Student: The target is a TIGR01244 family phosphatase from Gammaproteobacteria.

Target sequence: MDIRKLDDTLSVSPQVTPADVEQIAKAGFRTLISNRPEGEGADQPATDELADAARKHGLDWVYMPVAPGNITDADIANFRQFLESAAGPALAFCRTGTRCTKLWAFSNAQRGDIDALLRTAGAAGYDLTDQRERMVGLANTR

Starting binder: DEELKRRAEEIARLSKPEYESKNRWRYRAIYRGKRVILLILRAGNEIPIFLREDGIWHYASFEIQ

Co-folded model of the target and the binder:
């Protein structure tokens, strides 16, 4: 289990397993978010199995899939606004954690310091420097 | 998806939002004997709906005509 903190409300991870969910709950997370579309990988755990494990351990669960290589403005807005209502802290996962981290960075670009967001993502192991132009664009579209 | 929309409309009709802004409505209610949280958003041309029941957030998005 490889949890990578981004801020006080959100951490990200590569794909988690049903066996990981107990440890996620014990770590103090309250919401588990999948950004990974069902059936994306041959060895991917079933979404229903993860949802059942989350419920068993008292975690809220949400399936909010985002396509690899095509994160839309709607994806960003929905992720941002859901997190504002979710019981925190939340753990989001996809295949590697990259999509989840992009969603976080894009969600914060309108109100945040883009260089700081990129540094935080980099410290967590996610090099998002090629996304700077999009983040600048998001910051300018208030 | 149509079932989520029907549930959301029914909950919104039978209760008052605990939170309301220009693009976001949140309801906390008892629906069919269960505590639920309903989040309705306005995101451009879409209305995303999240409904929490028994720790599961059901999610779908609907286009505005």
């Amino acid at each position: 289990m490889d949890i990578r903190k981004l801020d006080d409300t959100l951490s990200v991870s590569p794909q988690v397993t049903p066996a990981d969910v107990e440890q996620i709950a014990k770590a103090g997370f309250r919401t588990l978010i999948s950004n990974r579309p069902e059936g994306e990988g041959a060895d991917q755990p079933a979404t229903d199995e993860l949802a059942d494990a989350a419920r068993k351990h008292g975690l809220d669960w949400v399936y909010m899939p985002v396509a690899p290589g095509n994160i839309t403005d709607a994806d960003i807005a929905n992720f941002r606004q859901f997190l504002e209502s979710a019981a925190g802290p939340a753990l989001a996962f996809c295949r590697t954690g990259t999509r989840c981290t992009k969603l976080w960075a894009f969600s914060n670009a309108q109100r945040g310091d883009i260089d700081a967001l990129l540094r935080t993502a980099g410290a967590a192991g996610y090099d998002l420097t090629d996304q700077r132009e999009r983040m600048v664009g998001l910051a300018n579209t208030r | 998806d149509e079932e989520l929309k029907r549930r959301a409309e029914e909950i919104a009709r039978l209760s008052k939002p605990e939170y309301e802004s220009k693009n976001r409505w949140r309801y906390r209610a008892i629906y069919r004997g269960k505590r639920v949280i309903l989040l309705i958003l306005r995101a451009g041309n879409e209305i995303p709906i999240f409904l929490r029941e028994d720790g599961i957030w059901h999610y779908a998005s609907f286009e505005i005509q």

Tutor: The structures and every effect on binding discussed here are a model's predictions, with no measurement behind them.

Student: The first round makes R24->M in the binder, where the arginine forms a salt bridge with the target's E84 and a hydrogen bond to S85. What happens?

Tutor: It ranks higher and becomes the parent, the design that further mutations build on. M24 only grazes the target's Q81, E84 and S85, but binder L39 gains contact with F82, and binder A43 with A74. Improved packing nearby may outweigh the lost polar bonds.

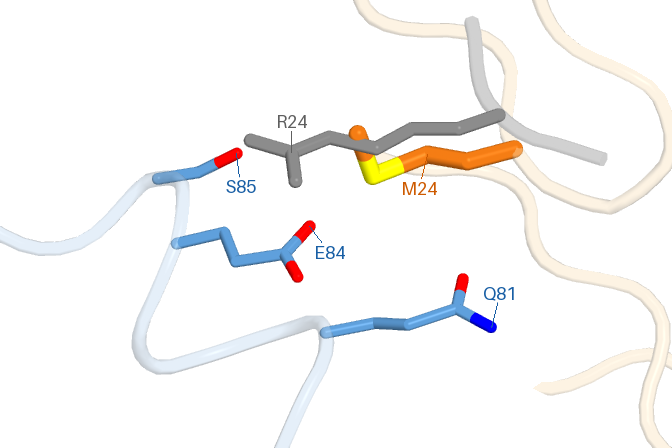
R24->M beside the target's Q81, E84 and S85, with the old side chain gray, the new one orange and target residues blue. Each close-up shows one of several predicted models, with close polar atoms joined by dashes; only those that persist from model to model count as bonds in the text.

Student: Next come L39->S, E46->Q, F50->Y and I56->E. On the target, L39 rests against F82 and S85, E46 brushes A74, F50 meets V62, M64 and F82, and I56 lies on W61.

Tutor: The predicted loss is large, with no reliable bound arrangement, so the parent stays. Making several hydrophobic contacts more polar probably suits this greasy patch badly, though no single mutation can be blamed.

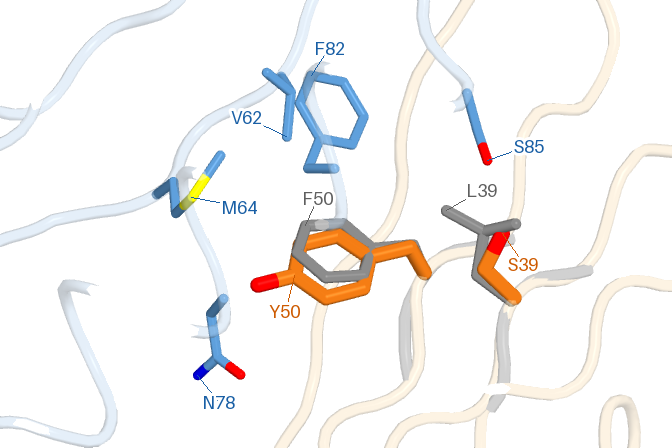
F50->Y and L39->S overlaid on the parent's pose, near target V62, M64, N78, F82 and S85.

Student: What about P48->D alone? The proline sits in the binder's fourth strand, against the target's N78.

Tutor: That ranks far lower and is dropped. The model cannot place the binder with confidence. Perhaps the spot is too enclosed for a carboxylate, which would have to shed its water to fit.

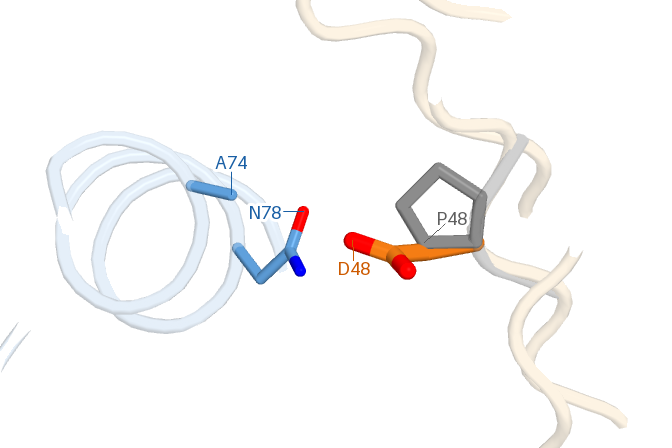
P48->D overlaid on the parent's pose, near target A74 and N78.

Student: And W57->M, in the fifth strand? The tryptophan touches the target's D60, W61, V62 and F82, hydrogen bonds to D60, and pairs its backbone with W61.

Tutor: It is a much poorer predicted binder, without a dependable pose, so W57 stays. Methionine is hydrophobic too, but lacks the broad ring and its hydrogen bond donor. The ring likely anchors this strand to the target.

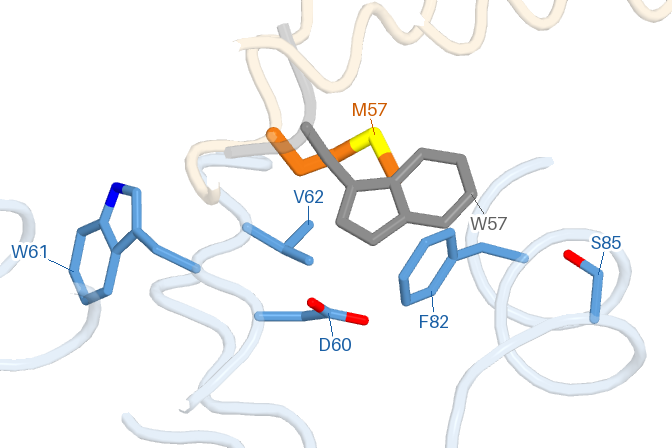
W57->M with target D60, W61, V62, F82 and S85.

Student: Back at the proline against target N78, how does P48->G fare?

Tutor: It brings a large predicted gain and is carried forward. Glycine hardly touches N78, but binder F50 and Y59 now press against that residue, and E46 settles on the target's A74. Binder R26 loses a hydrogen bond to S85. Removing the side chain plausibly lets the neighbors close in, whereas aspartate keeps bulk there and adds charge.

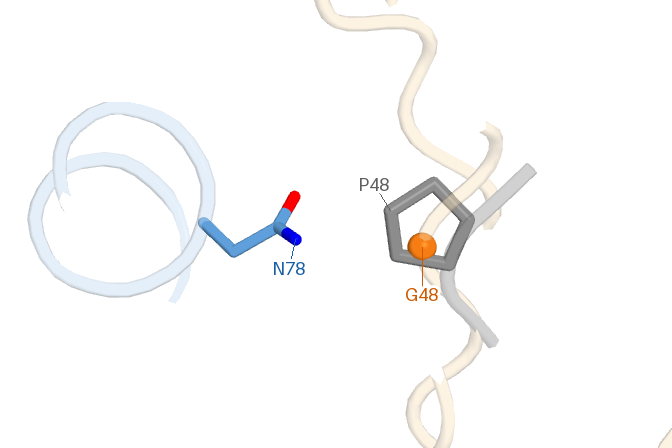
P48->G beside target N78.

Student: Then I30->E, in the second strand, where the isoleucine has no lasting contact with the target?

Tutor: The ranking is essentially unchanged, and the parent keeps I30. Glutamate makes no lasting contact either, which probably explains why the charge is tolerated.

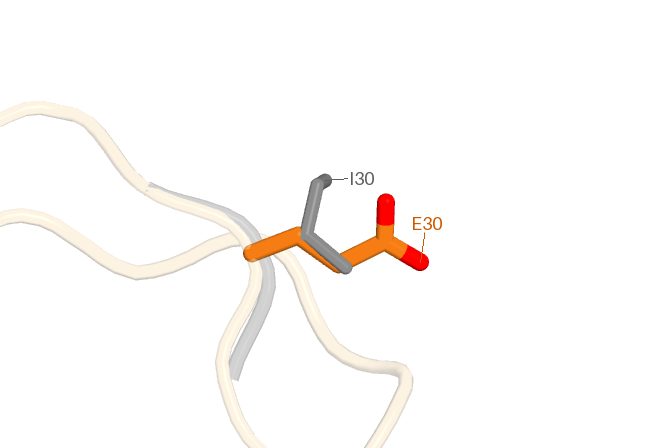
I30->E, with no target residue close enough to draw.

Student: This round combines L39->F, A43->G, E46->D and F50->R. L39 touches target S85, A43 and E46 touch A74, and F50 lies among V62, M64, N78 and F82.

Tutor: The combination ranks far lower, yields no trustworthy complex and is discarded. Arginine in the hydrophobic seat of F50 is a natural suspect, but crowding from F39 or a looser strand at G43 could also contribute.

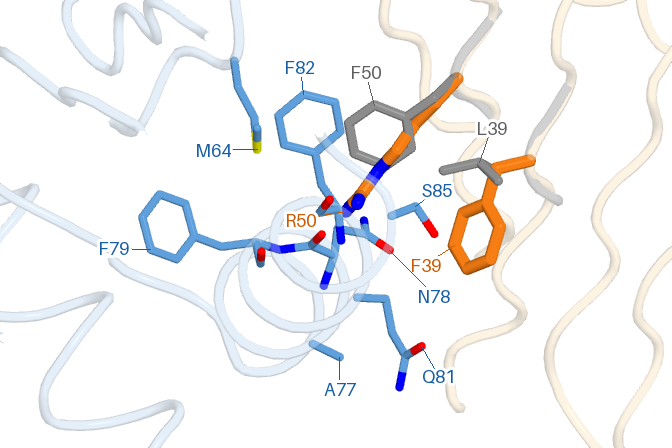
F50->R and L39->F overlaid on the parent's pose, near target M64, A77, N78, F79, Q81, F82 and S85.

Student: What of A43->H with S61->Q? The alanine rests on target A74, and the serine only just reaches N78.

Tutor: The pair makes a better predicted binder and becomes the parent. H43 spreads across the target's D73, A74 and A77, while binder Q61 hydrogen bonds to D75. Both larger side chains seem to reach more of that helix, and their contributions cannot be separated.

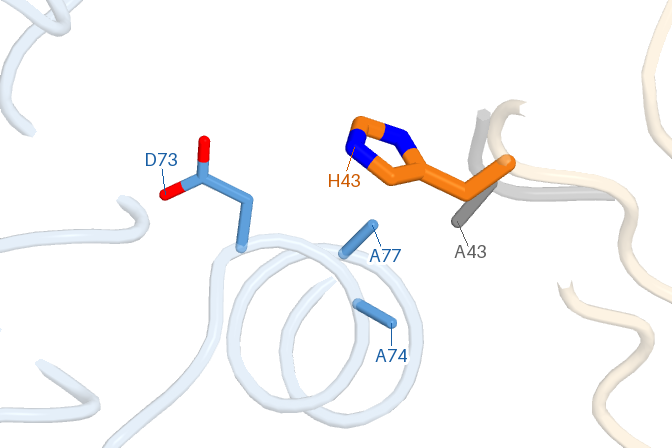
A43->H with target D73, A74 and A77.

Student: Now S21->T, L41->V, E46->I and E63->R. L41 contacts the target's N78 and Q81, E46 contacts A74, and the other two have no steady partner.

Tutor: This is a predicted gain, and all four are kept. V41 adds target A77 to its contacts, I46 stays on A74, and T21 and R63 still have no steady partner. Binder M24 settles on Q81 and R26 regains its bond to S85, while L39 leaves S85. Valine and isoleucine favor strands, and isoleucine suits a nonpolar alanine, so they may help, though neither is tested alone.

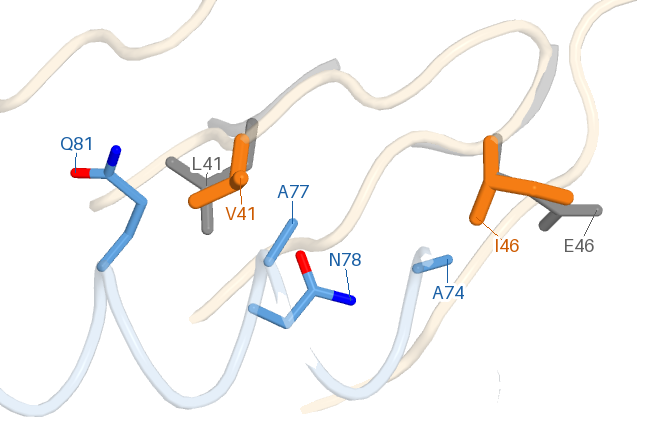
L41->V and E46->I with target A74, A77, N78 and Q81.

Student: How about R52->K? The arginine lies against the target's D60 and forms a salt bridge with it.

Tutor: It ranks about level, so R52 remains. Lysine preserves the salt bridge, although the packing on D60 goes, as do binder W57's contacts with that residue. Either positive side chain appears adequate.

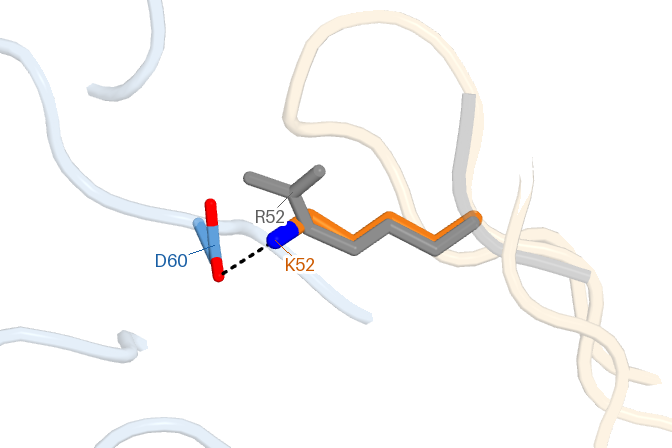
R52->K beside target D60.

Student: Take R26->E, G48->D, R52->K and Y59->E together. R26 bonds to target S85, G48 skims N78, R52 pairs with D60, and Y59 lies on M64 and N78, hydrogen bonding to the latter.

Tutor: A large predicted loss follows, with no convincing pose, and the parent stands. Lysine at 52 is tolerated alone, whereas aspartate at 48 has already fared badly. The glutamates may add to the damage by removing contacts and bringing negative charge toward a surface that carries D60 and D75.

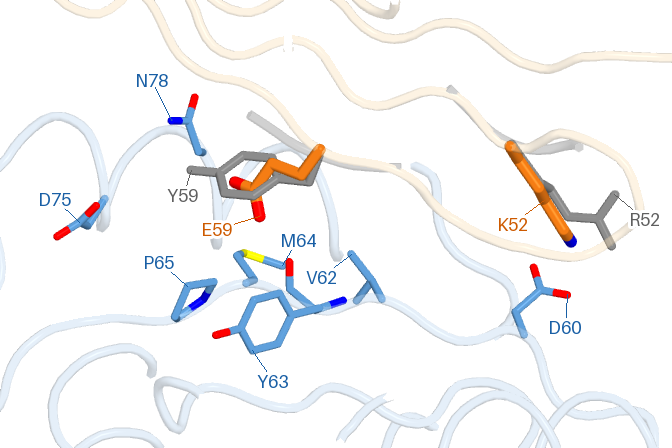
Y59->E and R52->K overlaid on the parent's pose, near target D60, V62, Y63, M64, P65, D75 and N78.

Student: What about K16->R, M24->L, V41->I and G55->R? K16 has no steady contact, M24 touches target Q81, V41 touches A77, N78 and Q81, and G55, in a loop, makes a backbone hydrogen bond with W61.

Tutor: There is no real predicted change, and none is kept. L24 holds Q81, I41 loses A77, and binder L39 returns to S85. The binder's new R55 retains the backbone bond, touches the target's G58 and L59, hydrogen bonds to the G58 backbone and forms a salt bridge with D60. It also approaches the target's R30, whose like charge might offset those additions.

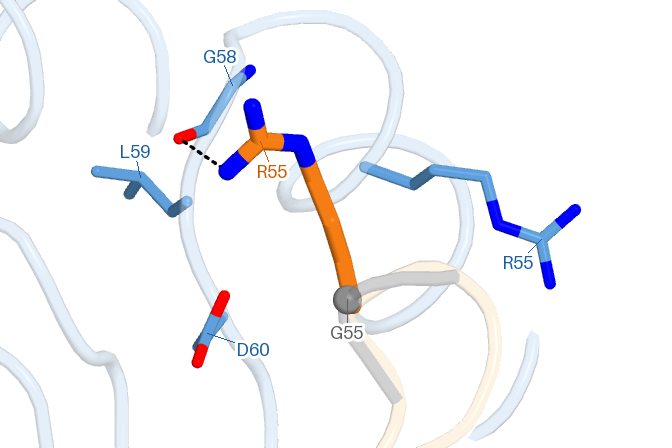
Binder G55->R with the target's R55, G58, L59 and D60.

Student: G55->R comes up again, with D1->N, A12->V and Q61->R. Binder G55 bonds to the backbone of target W61, Q61 bonds to D75, and D1 and A12 make no steady contact.

Tutor: This too ranks about the same, leaving the parent in place. Binder R55 makes the same favorable contacts, and R61 forms a salt bridge with target D75. No close approach to R30 appears, so that repulsion cannot explain both rounds. The contacts leave it unclear why nothing improves.

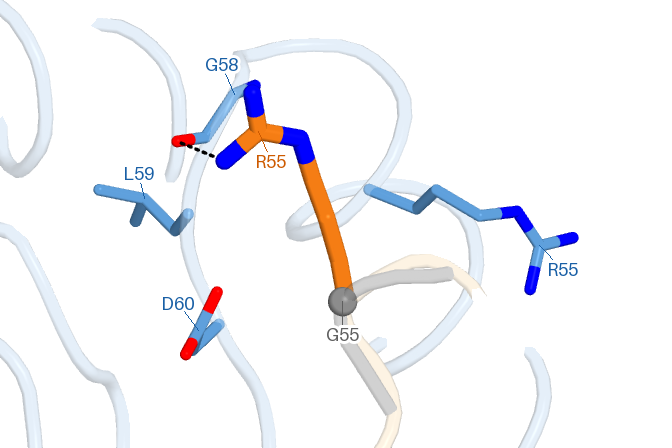
Binder G55->R near the target's R55, G58, L59 and D60.

Student: And Y59->P alone? The tyrosine covers target M64 and N78 and hydrogen bonds to N78.

Tutor: It ranks much lower and is set aside. Proline touches the target's V62 and M64 but loses N78. Contacts shift elsewhere too: binder H43 bonds to R80, Q61 bonds to the A74 backbone and L39 meets S85, while M24 loses Q81, R26 loses S85 and V41 loses A77. Proline lacks both the aromatic ring and a backbone NH, so it probably weakens the contact and distorts the strand.

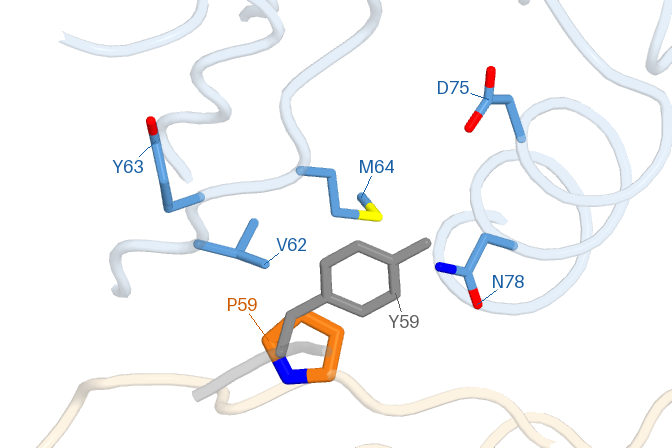
Y59->P with target V62, Y63, M64, D75 and N78.

Student: Next are I46->T, R52->I, I56->E and Q61->E. On the target, these residues touch A74, pair with D60, rest on W61 and bond to D75, respectively.

Tutor: The result is a far poorer predicted binder that cannot be confidently positioned, and the parent is retained. The D60 salt bridge is no longer possible, glutamate at 61 would face the like-charged D75, and two hydrophobic contacts turn polar. Any of these could matter.

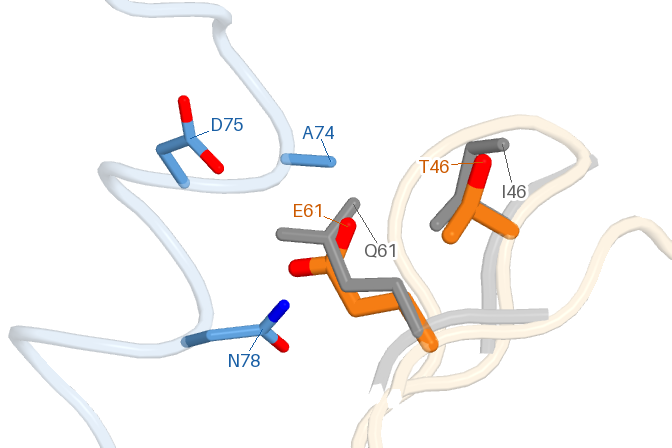
Q61->E and I46->T overlaid on the parent's pose, near target A74, D75 and N78.

Student: What does A60->N do? This binder alanine is in the fifth strand, with no regular target contact.

Tutor: The ranking hardly moves, and A60 stays. Asparagine finds no partner either. Side chains alternate sides along a strand, so it likely points away while Y59 and Q61 face the target.

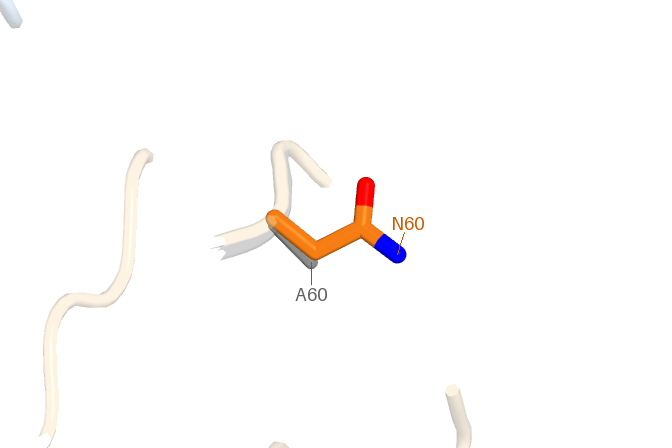
A60->N, with no target residue near enough to draw.

Student: Which design is best overall?

Tutor: The one carrying S21->T, R24->M, L41->V, A43->H, E46->I, P48->G, S61->Q and E63->R. It ranks far higher than the start, and its interface is confidently predicted.

Final binder: DEELKRRAEEIARLSKPEYETKNMWRYRAIYRGKRVILLIVRHGNIIGIFLREDGIWHYAQFRIQ

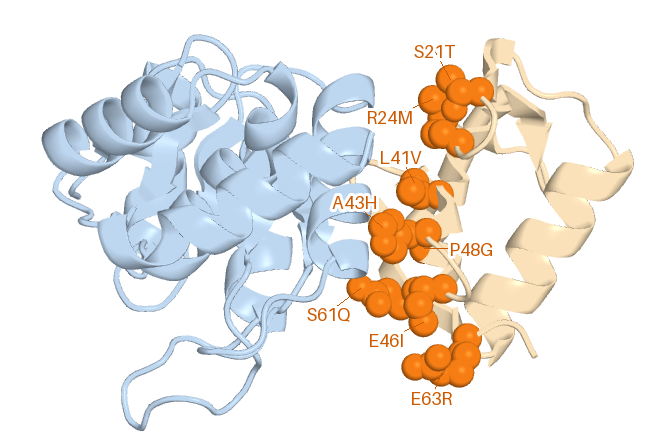
The whole final complex, with the target pale blue, the binder pale orange and side chains that differ from the start as orange spheres.

Student: So what does this target want from a binder?

Tutor: The predictions favor a sheet that pairs its backbone with the target's W61, through binder positions 55 and 57, and covers V62, M64, N78 and F82 with aromatic rings. W57 and Y59 have the clearest support, since replacing either alone brings a large predicted loss. F50 and the hydrophobic I56 look important too, but they change only alongside other mutations. At 48, glycine is strongly favored, apparently making room around target N78.

Along the target's helix, the favored set is M24 at Q81, V41 at A77, N78 and Q81, H43 at D73, A74 and A77, and I46 at A74, with R26 bonding to S85. The target's acidic residues suit arginine or lysine at 52, facing D60, and a hydrogen bond donor at 61, facing D75.

The predictions argue against aspartate at 48 and proline at 59 and, less directly, against polar or charged replacements in the hydrophobic center or new acids near the target's D60 and D75. Extra salt bridges at the rim, and changes at positions that miss the target such as binder 30 and 60, offer little predicted benefit.